Designing a nanobody against YedF

Our target is YedF, a putative sulfur carrier protein from Salmonella typhi. The site we are looking at brings together one face of a helix, the neighbouring strands and the nearby loops.

Here is the target sequence: MKNIVPDYRLDMVGEPCPYPAVATLEAMPQLKKGEILEVVSDCPQSINNIPLDARNHGYTVLDIQQDGPTIRYLIQK

And here is the starting nanobody: QLQLVESGGGLVQAGGSMRLSCAASRNIRSFVMGWHRQAPGKQRELVAKIERGSPTYADSVKGRFTISRDNTKNTVYLQMNSLKVEDTAVYYCAARYRNMPPVYWGQGTQVTVSS

Predicted complex (target, then binder):
Amino acid sequence: MKNIVPDYRLDMVGEPCPYPAVATLEAMPQLKKGEILEVVSDCPQSINNIPLDARNHGYTVLDIQQDGPTIRYLIQK
Amino acid sequence: QLQLVESGGGLVQAGGSMRLSCAASRNIRSFVMGWHRQAPGKQRELVAKIERGSPTYADSVKGRFTISRDNTKNTVYLQMNSLKVEDTAVYYCAARYRNMPPVYWGQGTQVTVSS
Repeated sequence: MKNIVPDYRLDMVGEPCPYPAVATLEAMPQLKKGEILEVVSDCPQSINNIPLDARNHGYTVLDIQQDGPTIRYLIQK
Repeated sequence: QLQLVESGGGLVQAGGSMRLSCAASRNIRSFVMGWHRQAPGKQRELVAKIERGSPTYADSVKGRFTISRDNTKNTVYLQMNSLKVEDTAVYYCAARYRNMPPVYWGQGTQVTVSS
């Protein structure tokens, strides 16, 4: 069972696309290598955009969990 | 992607008042907005921040400074009253996400308090 404790949390619930993905790309440079960002979004297109953007920038997508309209991402620098 | 422009700084006598403005290039409702300052030879320090209408202040400015925001104008204000010479600094507007360090900064506006 994954018990990953993120170092930072971005709560983007209620923000329209593409702002959850934009915020993720703005925040990740602020992390130290190995630190983990939790992103929470209810923008439907974020399921495509956030993981793709993360991988394209060399970040690691550790987990994606969907709970109804809400999607939680764990992204490591 | 977010540009912040400070204005309203200048020279003011100790005991005086001044209002700083920070104009944002787009909607700021999802940001925690703040003011930081940097005096010569010192590190930049948080002065005030505002999250959804809930302000927080550094101890050195409580009761004297008031932060506010107008989301319809994408603008943040810092009302500074009872100014002291030690308030002299470059004041920077900053935008950050909740629980994150600042991601956007303005260019700064100089505030000089003379005795």

Residues are numbered sequentially along each chain, with no antibody numbering scheme. All the structures and binding effects come from computation rather than measurement.

The target's helix offers Y19, A23, E26, A27 and Q30. Its strands add Y8, R9, L10 and L37, and its loops M12, G14, E15, P16 and L31.

The starting binder, our first baseline, engages mostly through CDR3. Its Y97 lies against target L10, M12, A23 and E26, its M100 against target Y8, A27 and L37, and its V103 against target Q30. Binder Y97 and Y104 both hydrogen-bond to target E26. In CDR1, R26 forms a salt bridge with that same glutamate, and S30 rests on target E15. Every change that follows is made in the binder.

We begin by evaluating S30L in CDR1 with V103K in CDR3. This binder is predicted to bind more weakly than the baseline. The old residues touch target E15 and Q30 respectively, while the variant cannot be placed reliably. Larger side chains may crowd either spot, but we cannot separate their effects.

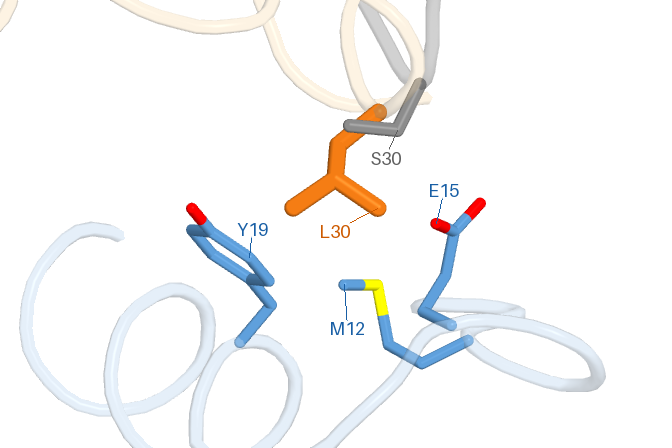
S30L beside target M12, E15 and Y19, with the old side chain in gray, the new one in orange and target residues in blue. The close-ups each come from a single predicted structure, whose polar contacts are dashed; some don't hold up in repeat predictions, and the text doesn't count them.

If we instead make S30E and N99M, the binder is expected to hold the target less strongly. Binder N99 only grazes target Y8 and R9, and the variant's pose is uncertain. A glutamate beside target E15 could be repelled, although the methionine may also contribute.

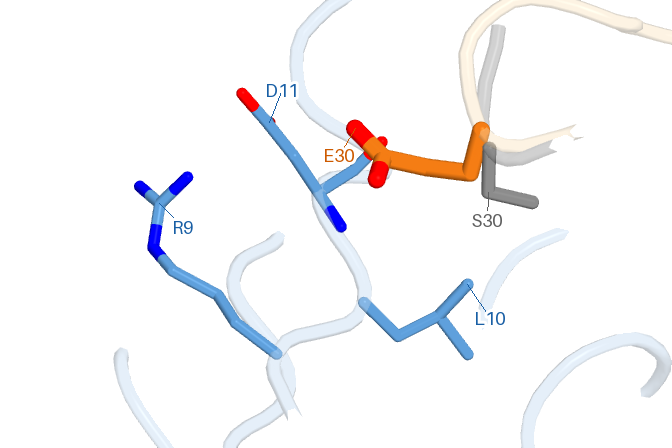
S30E, with the old binder overlaid on the new pose, near target R9, L10 and D11.

The M100F and P101R variant is predicted to gain a great deal of affinity. In CDR3, phenylalanine keeps methionine's contacts with target Y8, A27 and L37 and also reaches Q30 and L31, so the ring seems to suit this largely nonpolar patch. Where proline only brushes target Y8 and Q30, arginine makes a backbone hydrogen bond to Q30. Elsewhere, binder R52 gains a salt bridge to target D11, and binder R26 loses its bridge to target E26. The two changes share the credit, and both enter the baseline.

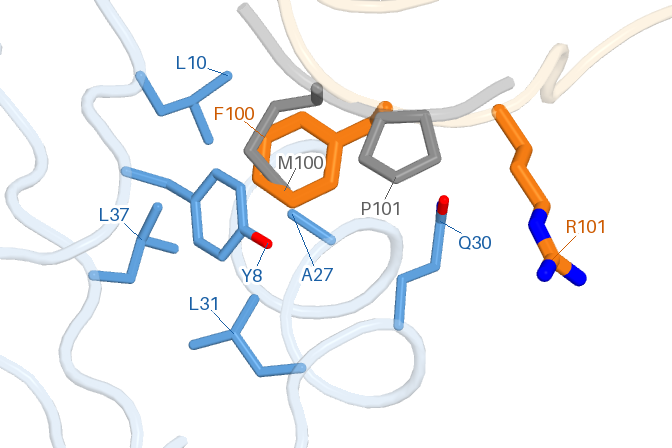
M100F and P101R among target Y8, L10, A27, Q30, L31 and L37.

Given R26E, the binder will likely bind far worse, according to the prediction. In the baseline, this CDR1 arginine leans on target Y19, and with glutamate no dependable pose emerges. Perhaps a negative charge is unwelcome near the target's own E15 and E26.

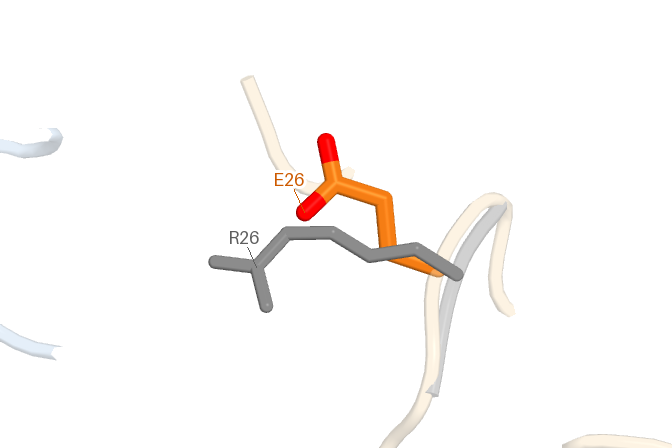
R26E, with the old binder overlaid on the new pose and no target residue near enough to draw.

For the R98K variant, predicted binding improves. Either side chain at this CDR3 position only skims target R9, and the bridge from binder R52 to target D11 disappears, so the contacts do not explain the gain. We carry K98 forward.

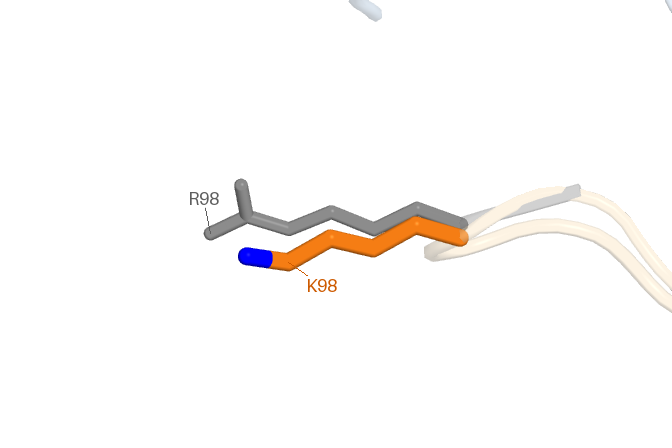
R98K, with no target residue near enough to draw.

Next is R101L, and modelled binding is greatly diminished. The arginine lies against target Q30 as well as bonding to it through the backbone, whereas the leucine variant has no trustworthy pose. A branched, nonpolar side chain may be a poor partner for that polar glutamine.

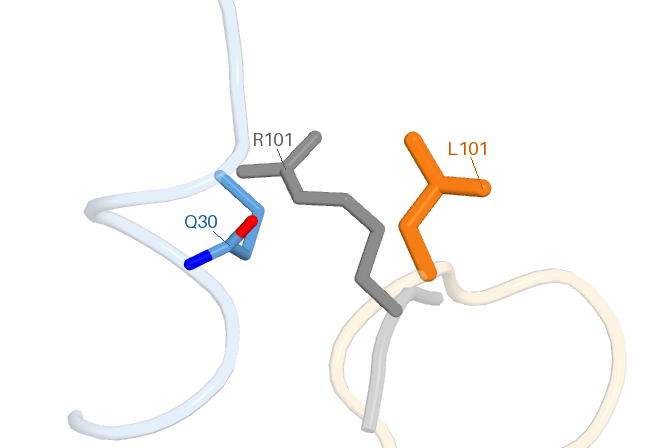
R101L beside target Q30.

Now we evaluate S54T with F100M, and this binder is predicted to bind about as strongly as the baseline. Position 54, in CDR2, makes no lasting contact either way. Methionine keeps target Y8 and A27 but gives up L10, Q30, L31 and L37. Binder Y97 loses target M12, while binder S30 picks it up and binder R29 meets target E15, which may compensate. The baseline stays.

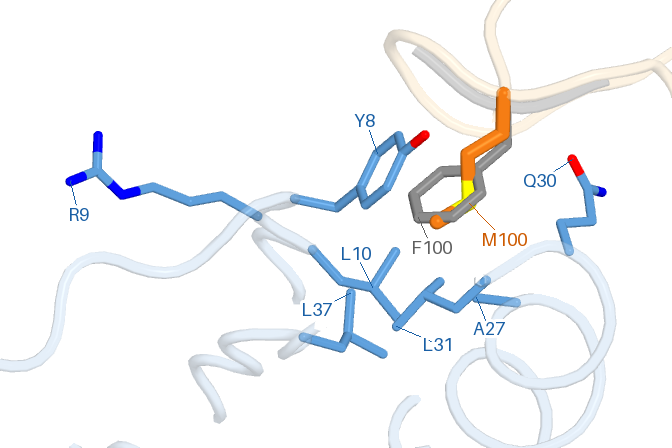
F100M among target Y8, R9, L10, A27, Q30, L31 and L37.

If we make Y97W, the binder is expected to bind much less strongly. Tryptophan retains target L10, M12, A23 and the hydrogen bond to E26, but no longer packs against that glutamate. Binder F100 also loses target L31 and L37, which suggests that the bigger ring shifts the way CDR3 sits.

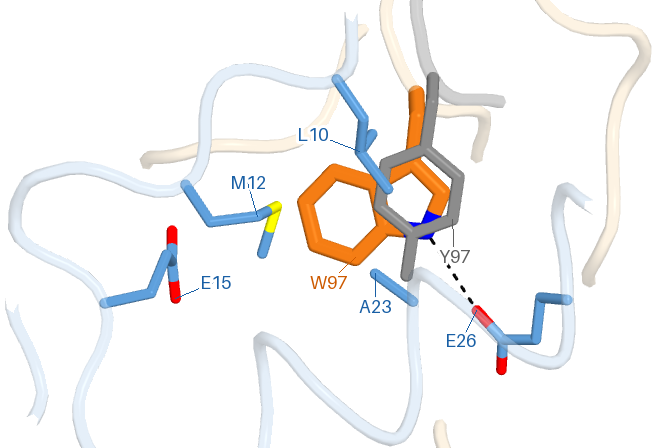
Y97W among target L10, M12, E15, A23 and E26.

The S30A and N99G variant is computed to gain affinity. Alanine rests on target E15 as serine does, and glycine, like asparagine, hardly meets target Y8. The contacts offer no explanation, though glycine might let CDR3 bend more comfortably. Both changes join the baseline.

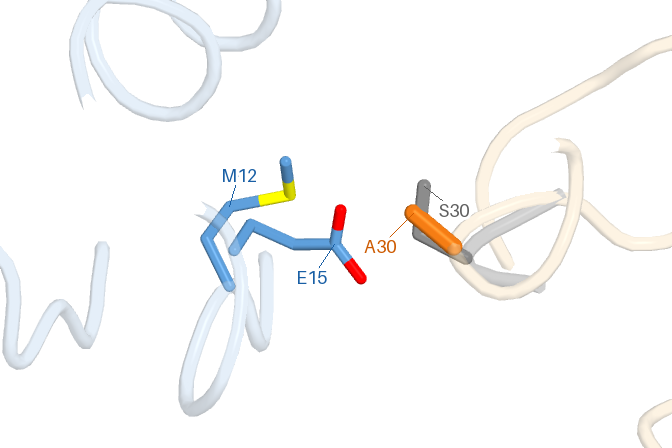
S30A beside target M12 and E15.

Give the binder R29Y and V103S, and it is predicted to bind far worse. Tyrosine gives up the salt bridge that binder R29 now makes with target E15, although binder A30 gains a backbone hydrogen bond to that glutamate and a contact with target M12. Binder position 103 stays at the fringe of target E26 and Q30. The lost bridge is one possible cause, but this round isolates neither change.

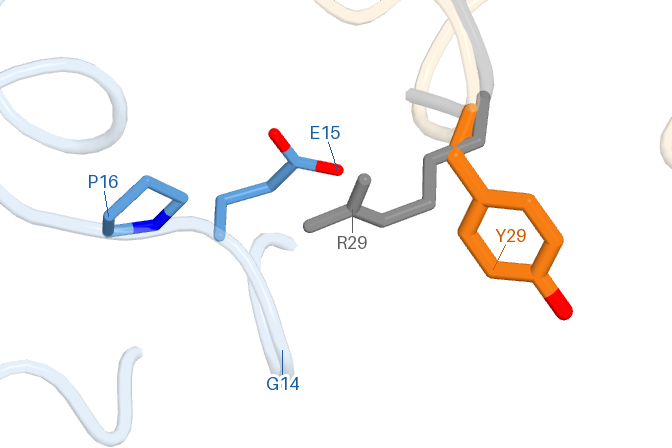
R29Y beside target G14, E15 and P16.

For the F100V variant, computed binding deteriorates sharply. Phenylalanine spans target Y8, A27, Q30 and L37, and with valine the binder's placement becomes uncertain. A short, branched side chain probably cannot reach into a patch that phenylalanine covers and methionine partly covers.

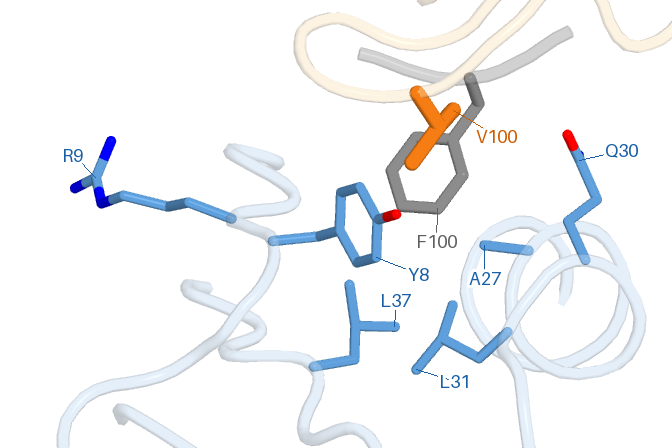
F100V among target Y8, R9, A27, Q30, L31 and L37.

With R29K, predicted binding is roughly preserved. Lysine scarcely reaches target E15, so the arginine's salt bridge appears dispensable, at least while a positive charge remains. Its loss alone is therefore unlikely to explain the round with R29Y and V103S. The baseline keeps R29.

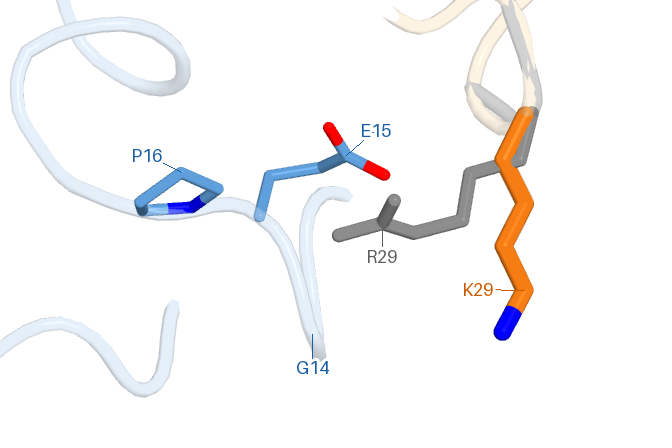
R29K beside target G14, E15 and P16.

We evaluate A30H with F100M, and this binder is predicted to bind more weakly than the baseline. Where alanine touches target E15, histidine lies against M12, G14 and E15 and hydrogen-bonds to E15 and the backbone of V13. Methionine, however, lets go of target Q30 and L37, and binder Y97 loses target M12. Added contacts in one loop do not guarantee a better design.

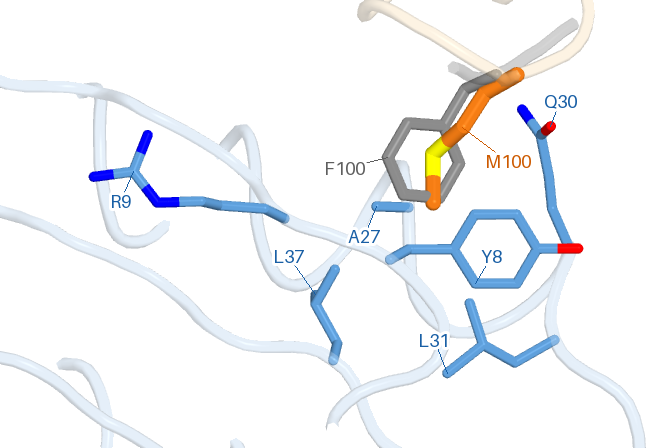
F100M with target Y8, R9, A27, Q30, L31 and L37.

If we pair P55T with F100M, the binder is expected to bind about as strongly as the baseline. Neither residue at CDR2 position 55 settles against the target. Methionine holds target Y8, A27 and Q30 but not L37, and target M12 passes from binder Y97 to binder A30. Methionine again looks tolerable, which casts some suspicion on the previous round's histidine. We keep the baseline.

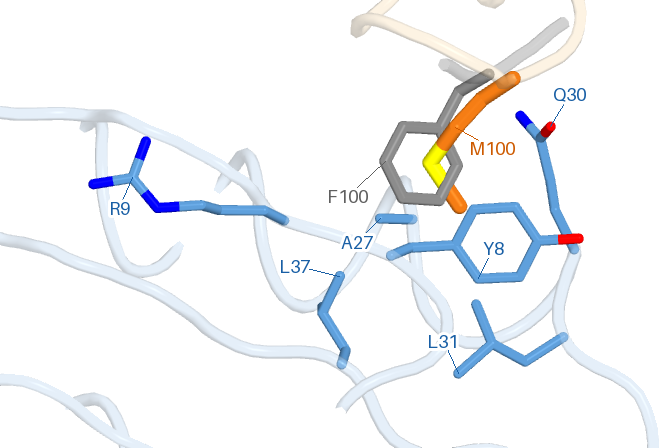
F100M near target Y8, R9, A27, Q30, L31 and L37.

The R29L and R101S variant is predicted to lose affinity. Leucine cannot form the salt bridge to target E15, while serine preserves the backbone hydrogen bond to target Q30. Each change removes a positive charge, and either could be responsible.

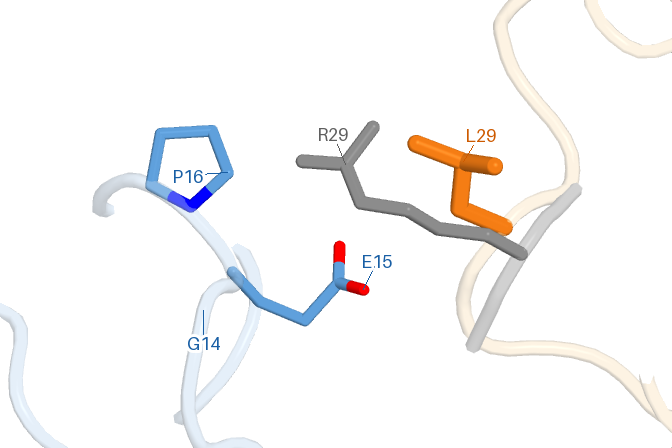
R29L beside target G14, E15 and P16.

The best design, then, carries S30A, R98K, N99G, M100F and P101R. It is predicted to bind far better than the starting nanobody, and its interface is modelled with confidence.

Here is its sequence: QLQLVESGGGLVQAGGSMRLSCAASRNIRAFVMGWHRQAPGKQRELVAKIERGSPTYADSVKGRFTISRDNTKNTVYLQMNSLKVEDTAVYYCAARYKGFRPVYWGQGTQVTVSS

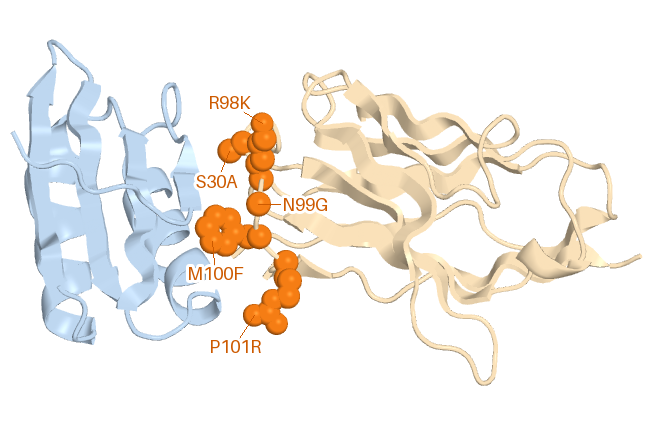
The whole final complex, with the target in pale blue, the binder in pale orange and the side chains that differ from the start as orange spheres.

So what does YedF want from a binder? The predictions favor an aromatic CDR3, with Y97 over target L10, M12 and A23, both Y97 and Y104 hydrogen-bonded to target E26, and F100 across target Y8, A27, Q30 and L37. Methionine seems a workable substitute for that phenylalanine. Around this core, they favor arginine at binder position 101, its backbone bonded to target Q30, arginine at 26 against target Y19, and arginine or lysine at 29 near target E15. They also prefer lysine at binder position 98, and the small pair of alanine at 30 and glycine at 99, for reasons the contacts leave open.

In the binder, the predictions argue against tryptophan at 97, valine at 100, leucine at 101 and glutamate at 26. Bulky or acidic residues at 30, uncharged ones at 29 and polar replacements for V103 also look unfavorable, though we see those only in combination with other changes.